Designing a minibinder against Ribonuclease BN

The target is Ribonuclease BN from Atribacterota, possibly a single domain of the protein.

Target sequence: MVLKKNGVKPSEKIKIYTLVDNTAGYGFQGEWGLSFYIEAQGHKILFDTGMTSLASENARLAKIDLSSIDTLVLSHGHNDHTGGLADFLKYTGDVPVISHPDIWTKKYVQENQNSLDYIGIPVCREELESRGAQFHLTTKTFEICQSIITTGEVELNNPYEKIDGDLLVKTAGEFYCDPMMDDLSLIIQTDRGLVVITGCAHRGIVNTLQHAQKITGDQRILFAIGGFHLYQASQERLDWTVQTLLSMGIQKVSPCHCTGFHAMAQIYQNMPKQYQPIYAGSVIELETGLGNG

The site is made mostly of loops and strands. It includes a largely nonpolar patch at target V169, Y176, C177 and P179, with charged residues such as D102, E153, E155 and K162 around it. The binder has 86 residues and meets the site through its first and third helices.

Starting sequence: MDEEEIRSFKYKLLNLMMRVAEFGEEVTEEFLEEVREVIKEMKEKGIDKKEMKAIYNYLKRYYKNYANKESFEEFFKLIEEFLKEN

Modelled complex:
């Protein structure tokens, strides 16, 4: 915790810009994709890149200085989170890219019995490296700074949050179910609890939040923001998820992207005071530190 | 073994685990025999202990799934037997 009661410090402001989402605010563009720009603890972090160049275009419309980004985090190896990386690198220059080594597996989705679609990273590693991507791939927690860490591999700890059976990996000419071991999230530790930022939470939003609590030792969830991957969830899973989020005492929630309209509506109905809508172009500001709310 | 073969065997064993953990299959003697056949093929293809240990560690990280933890005791014993051989 960075708060110091003796020798009081100025409040620390966390800003989270939604650069792209399925929905867009006035003057911005949306797509099936996700990207956040985060200012926290003196760091400027890009979390995911969307599907296309739209996230970087929206960032420039918002007057964000992309050359000041010091860290990039990829939540997992799907194209709707990695597709804009090549374009962002035109503006960031050389930048550390934090993720899991399995982001480079050849990822597919089974659309139906007759259709497999490639959904992995659309640009090869060598090309991204030639543009300035400095990959730091780990299966473990990565520390950006003392208060900002990645989750590493998220544990599966309940019977409700199963991996989507339509997600596949191709290797040696064969297709296998993808365990989504590369699914990770970002944690910002504050004096008011954890801010947890997800791409899709393919290993489960509850699993992700509980893993964040475990690895930090802080049970308080101040804010959960991002994709919760509930758009195809059974009503049983959705009901369980909403009740579990309520029981965790989460103070603020901003589901988006792969969460889906039906799930977002149910979360809003059950958590109306906690619910904070986000869309391309929105900015969330959180005050942290001594005595700030 | 080359990296593609190692990955293929890793996913074969992982997907056996996923049949139980994600798709509700029971761990029967027939299931365990499928596991033994994969391990036998790995031995015939010349897998070494370093390669098998890497696969084992990956599977152990996946195995942290809360459901069916006791069901995988026998599964892991089969791999551990290979790792203990001279």
């Amino acid at each position: 915790m960075v708060l110091k009661k003796n020798g009081v410090k100025p409040s620390e402001k966390i800003k989270i810009y939604t650069l792209v989402d399925n929905t867009a605010g006035y003057g911005f563009q949306g797509e099936w994709g996700l990207s956040f720009y985060i200012e926290a603890q003196g760091h400027k972090i890009l979390f995911d890149t969307g599907m296309t160049s739209l996230a970087s275009e929206n960032a420039r419309l918002a007057k964000i200085d992309l050359s000041s980004i010091d860290t990039l985090v990829l939540s997992h190896g799907h194209n709707d989170h990695t597709g804009g990386l090549a374009d962002f690198l035109k503006y960031t220059g050389d930048v550390p890219v934090i993720s899991h080594p399995d982001i480079w597996t050849k990822k597919y989705v089974q659309e139906n019995q007759n259709s497999l679609d490639y959904i992995g990273i659309p640009v090869c590693r060598e090309e991204l490296e030639s543009r300035g991507a400095q990959f730091h791939l780990t299966t473990k927690t990565f520390e950006i700074c003392q208060s900002i860490i990645t989750t590493g591999e998220v544990e599966l700890n309940n019977p409700y949050e199963k991996i989507d059976g339509d997600l596949l990996v191709k290797t040696a000419g064969e297709f296998y179910c993808d365990p989504m071991m590369d699914d990770l999230s970002l944690i910002i530790q504050t004096d008011r609890g954890l801010v947890v930022i997800t791409g899709c939470a393919h290993r489960g939003i509850v699993n992700t939040l509980q893993h964040a609590q475990k690895i930090t030792g802080d049970q308080r969830i101040l804010f959960a923001i991002g994709g919760f991957h509930l758009y195809q969830a059974s009503q049983e899973r959705l009901d369980w998820t909403v009740q579990t989020l309520l029981s965790m005492g989460i103070q603020k929630v901003s589901p988006c992207h792969c969460t889906g309209f039906h799930a977002m509506a149910q979360i809003y109905q059950n958590m109306p005071k906690q619910y904070q809508p986000i869309y391309a172009g929105s900015v969330i500001e959180l005050e942290t530190g001594l005595g700030n709310g | 073994m080359d990296e593609e073969e190692i990955r293929s065997f890793k996913y074969k064993l992982l997907n056996l685990m996923m049949r139980v953990a994600e798709f509700g299959e029971e761990v029967t003697e027939e299931f365990l025999e499928e596991v033994r056949e994969v391990i036998k093929e790995m031995k015939e293809k010349g897998i070494d202990k370093k390669e098998m240990k890497a696969i084992y560690n990956y599977l152990k990280r996946y195995y942290k799934n809360y459901a069916n933890k006791e069901s995988f005791e026998e599964f892991f014993k089969l791999i551990e037997e290979f790792l203990k051989e001279n």

Every structure here, and every verdict on binding, comes from computation rather than measurement. Each candidate is compared with the parent sequence, the best design up to that point. All substitutions are in the binder.

Binder N65, in helix 3, rests on target L156, while loop residues T28 and A67 make no lasting contact. How does T28S+N65Q+A67P fare?

Prediction: It binds more tightly in the model and becomes the parent sequence. Q65 lies against target E155 and P67 against N157, while S28 stays clear, and some contacts near binder residues 21 to 23 disappear. Glutamine's reach or proline's rigidity may help, but their effects cannot be separated.

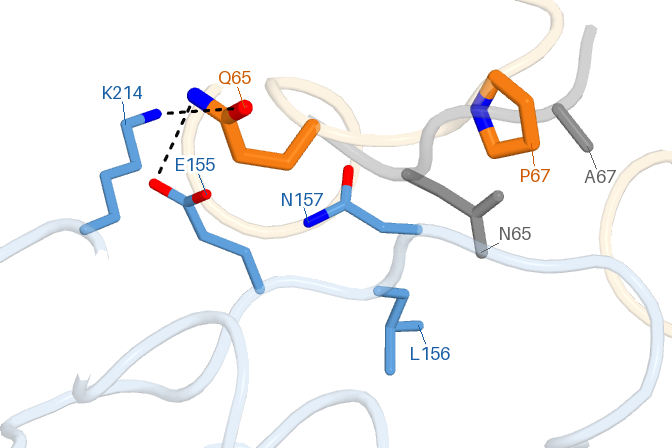
N65Q and A67P near target E155, L156 and N157, with the old binder laid onto the new pose; old side chains are gray, new ones orange and target residues blue. Only one of the repeated predictions is pictured each time, with dashes for its possible hydrogen bonds; a bond that most other predictions lack is treated as absent in the text.

Binder E4 hydrogen-bonds to target T171 and A172, E22 hydrogen-bonds to K162 and I163, and Y66 leans on L156. What does E4K+E22D+Y66K do?

Prediction: It comes out behind, and the parent sequence stays. K66 still meets target L156, but K4 only grazes T171 and D22 only grazes K162. Reversing one charge and shortening another side chain probably cost useful hydrogen bonds.

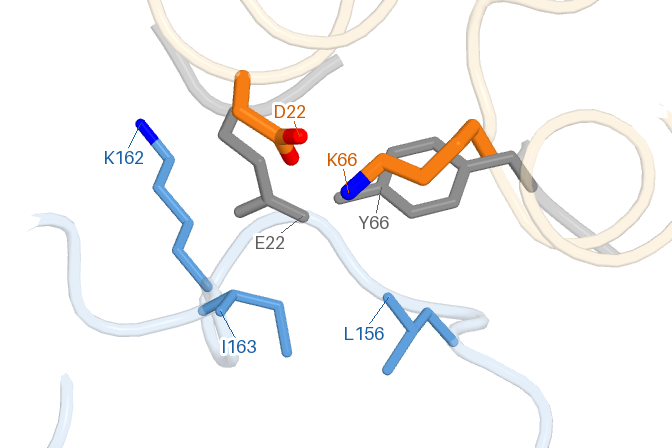
E22D and Y66K beside target L156, K162 and I163.

Binder R7 touches target T171, Y58 hydrogen-bonds to D102 and rests on M181, and Y66 meets L156. What follows from R7T+Y58K+Y66F?

Prediction: This is a predicted loss and is set aside. All three positions keep their partners, with K58 forming a salt bridge to target D102. However, binder E4 loses its bond to T171 and L14 leaves P179. An exposed charge pair may be poor compensation for an aromatic ring.

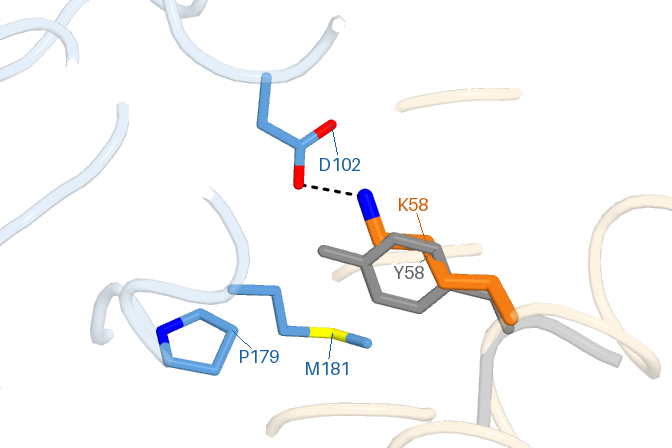
Y58K with target D102, P179 and M181.

Binder Y11 nestles against target V169, Y176 and P179, Y62 against M181, and Q65 against E155. How does Y11F+Y62H+Q65E compare?

Prediction: It is a far poorer predicted binder and is dropped. The model cannot place it reliably, so its contacts are unknown. Putting glutamate beside target E155 may cause repulsion, though either tyrosine replacement could also matter.

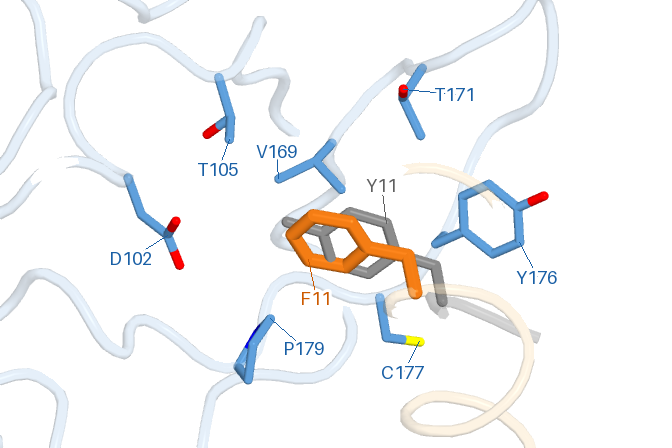
Y11F among target V169, Y176 and P179.

Binder K50 has no stable target partner, and Q65 lies on target E155. What happens with K50E+Q65N?

Prediction: Modelled binding is much weaker, so the parent sequence stands. N65 hydrogen-bonds to target E155 and N157, and binder K64 gains a salt bridge to E155, while Y58 loses its bond to D102. These contacts do not explain so large a drop.

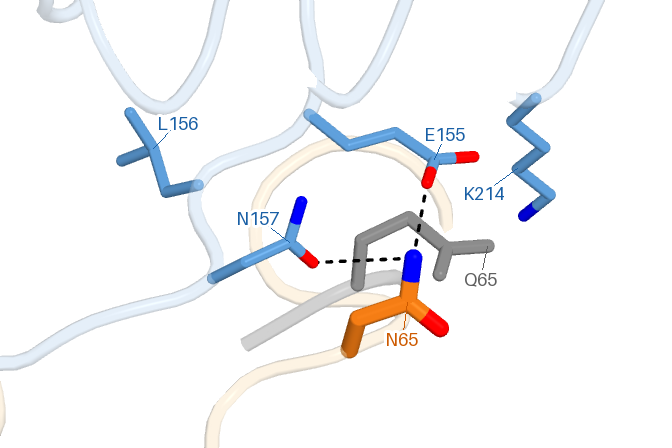
Q65N near target E155, L156 and N157.

Binder K12 and N15 lie against target Y176, N15 also hydrogen-bonds to the C177 backbone, and M18 covers C177 and P179. What is the effect of K12A+N15P+M18I?

Prediction: It is predicted to diminish binding greatly and is not kept. No dependable complex emerges. Proline likely disrupts helix 1, and it cannot supply asparagine's hydrogen bond.

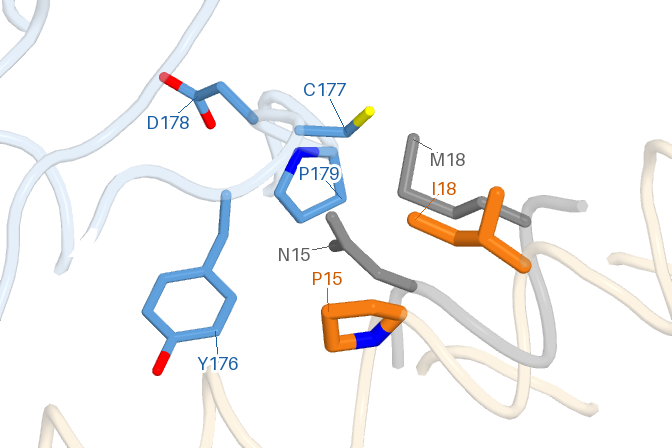
N15P and M18I beside target Y176, C177 and P179.

Binder N15 bonds to the target C177 backbone, E22 to the I163 backbone, and Y62 rests on M181. Where does N15H+E22F+Y62H land?

Prediction: It falls far behind and is discarded. Its placement is uncertain, but rings at binder positions 15 and 22 plausibly fit poorly where polar side chains met the target backbone.

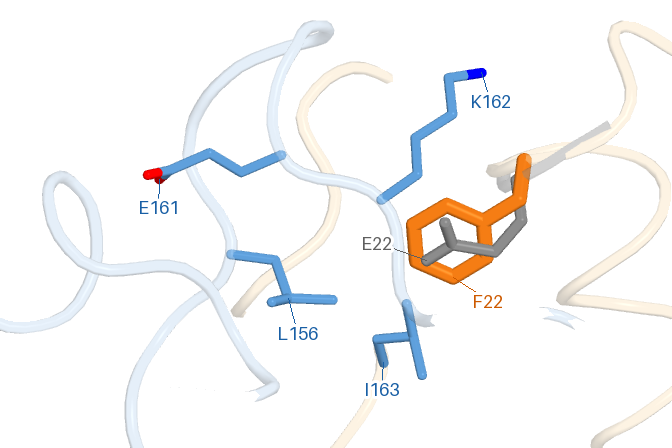
E22F near target K162 and I163, with the variant laid onto the earlier design's pose.

Binder R7 contacts target T171, Y62 contacts M181, and P67 contacts N157. How does R7Y+Y62E+P67M do?

Prediction: Another large predicted loss leaves the parent sequence in place. There is no trustworthy arrangement to inspect. Like histidine before it, glutamate at binder position 62 may cover the nonpolar surface less well than tyrosine.

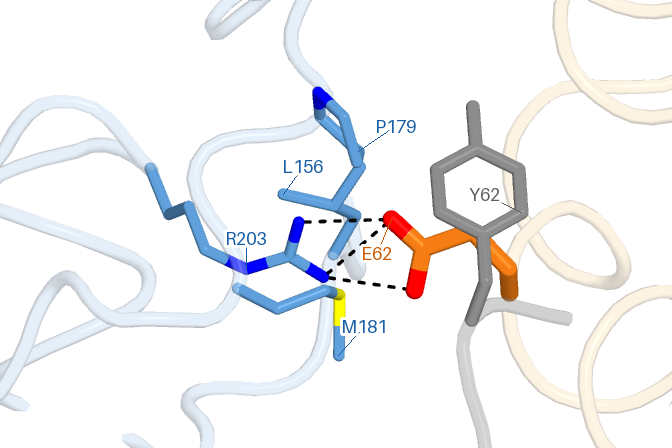
Y62E with target L156, P179, M181 and R203.

Binder S8 hydrogen-bonds to target Y176, Q65 meets E155, and Y66 meets L156. What comes of S8F+Q65E+Y66L?

Prediction: It is expected to bind far more weakly and is passed over. The model finds no convincing fit. Crowding at binder position 8 and like charges at position 65 are both possible causes.

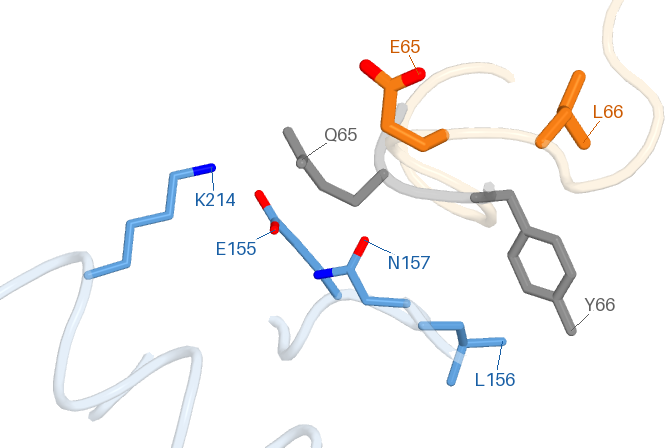
Q65E and Y66L near target E155, L156 and N157.

Binder S8 and N15 hydrogen-bond to target Y176 and C177 respectively, while Q65 lies along E155. How does S8F+N15W+Q65M compare?

Prediction: It comes out far behind, and the parent sequence is retained. F8 spreads over target T171, A172, E174 and Y176, and M65 still meets E155. W15 touches Y176 and C177 without the backbone hydrogen bond, and binder E22 loses its bond to I163. Added bulk apparently does not make up for those polar contacts.

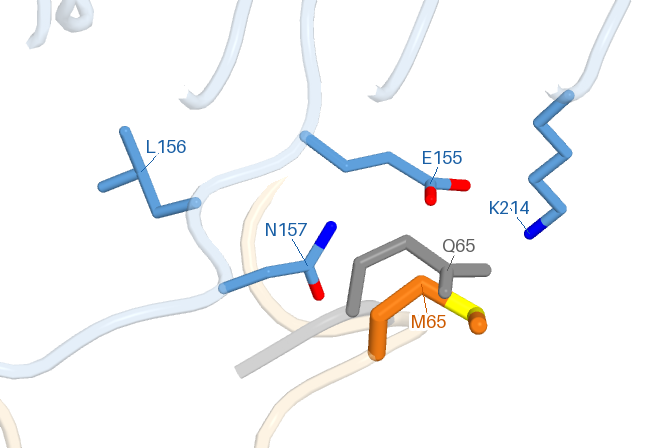
Q65M beside target E155, L156 and N157.

Binder S8 hydrogen-bonds to target Y176, and L14 sits on P179. What does S8A+L14V do?

Prediction: It is predicted to boost binding and becomes the parent sequence. A8 only brushes the target, and V14 stays on P179. Binder Y11, M18 and E22 gain contacts with target T171, D178 and I163 respectively. Smaller side chains may let the helix settle closer, and alanine favors helices.

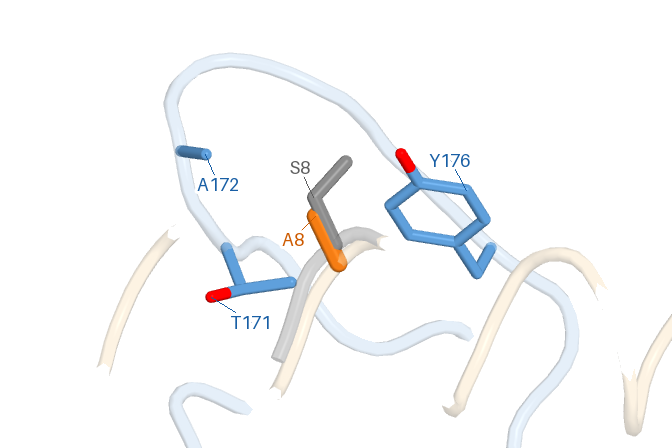
S8A with target T171, A172 and Y176.

Binder R7 now grazes target T171, E22 hydrogen-bonds to K162 and I163, and F23 rests on G165 and C177. What follows from R7L+E22Q+F23E?

Prediction: This better predicted binder is carried forward. L7 settles on target T171, Q22 preserves the hydrogen bonds, and E23 makes no lasting contact. Binder A8 also closes on target Y176. Leucine may seat this end of the helix better, while glutamine retains the reach that aspartate lacked.

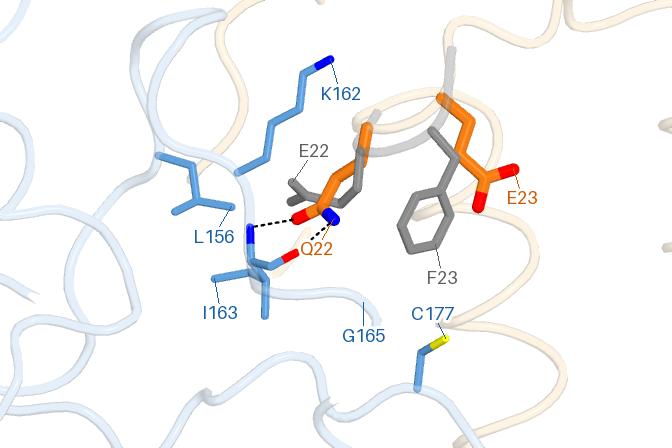
E22Q and F23E near target K162, I163, G165 and C177.

Binder L7 touches target T171 and P67 touches N157, while Q65 lies on E155 and hydrogen-bonds to L156 and R203. How does L7T+Q65N+P67E fare?

Prediction: Computed binding is about level, so the parent sequence stays. T7 still meets target T171, N65 only skims L156 and N157, and E67 loses contact. These positions seem to allow some latitude, and Q65N alone may not account for the earlier drop with K50E.

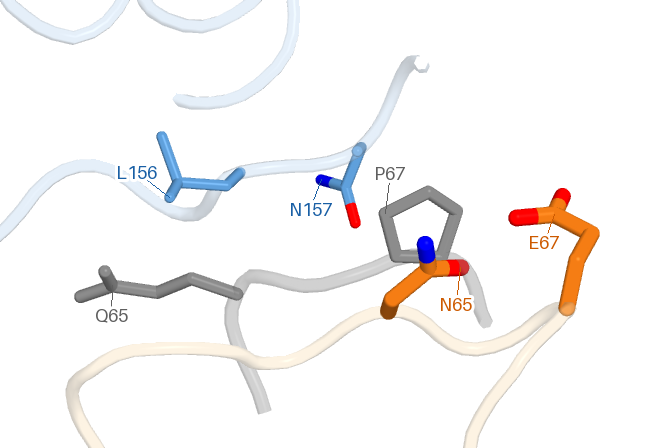
Q65N and P67E near target L156 and N157, with the old binder laid onto the new pose.

Binder E4 forms a salt bridge with target K106, R61 forms one with E153, and Q65 hydrogen-bonds to L156 and R203. What is the effect of E4Q+R61A+Q65L?

Prediction: It is a large predicted loss and is not adopted. Q4 keeps hydrogen bonds to target T171 and A172, A61 hardly reaches the target, and L65 moves to N157. Losing both salt bridges along with Q65's bonds is the likely cause.

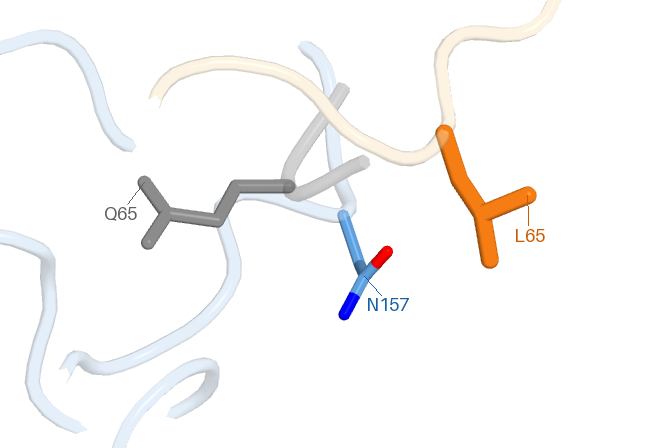
Q65L beside target N157, with the old binder laid onto the new pose.

The best design overall is the one produced by R7L+E22Q+F23E. It also carries T28S+N65Q+A67P and S8A+L14V, and is predicted to bind far more tightly than the start, with a confidently modelled interface.

Final sequence: MDEEEILAFKYKLVNLMMRVAQEGEEVSEEFLEEVREVIKEMKEKGIDKKEMKAIYNYLKRYYKQYPNKESFEEFFKLIEEFLKEN

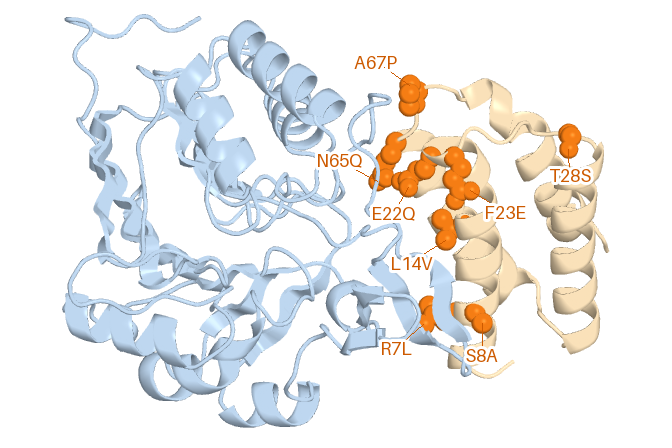
The whole final complex, with the target pale blue, the binder pale orange and side chains that differ from the start as orange spheres.

Because substitutions came in groups, preferences at single positions remain inferences. The predictions favor a helix 1 that covers target V169, Y176, C177 and P179 with binder Y11, K12, V14 and M18, keeps position 8 small, and presents N15 and Q22 to the target backbone. In helix 3, they favor tyrosines at 58 and 62 against target M181 and glutamine at 65. At the edges, binder E4 and R61 supply charges opposite to target K106 and E153. They disfavor proline within helix 1, rings at 8, 15 or 22, histidine or glutamate at 62, glutamate at 65, and removal of those edge charges.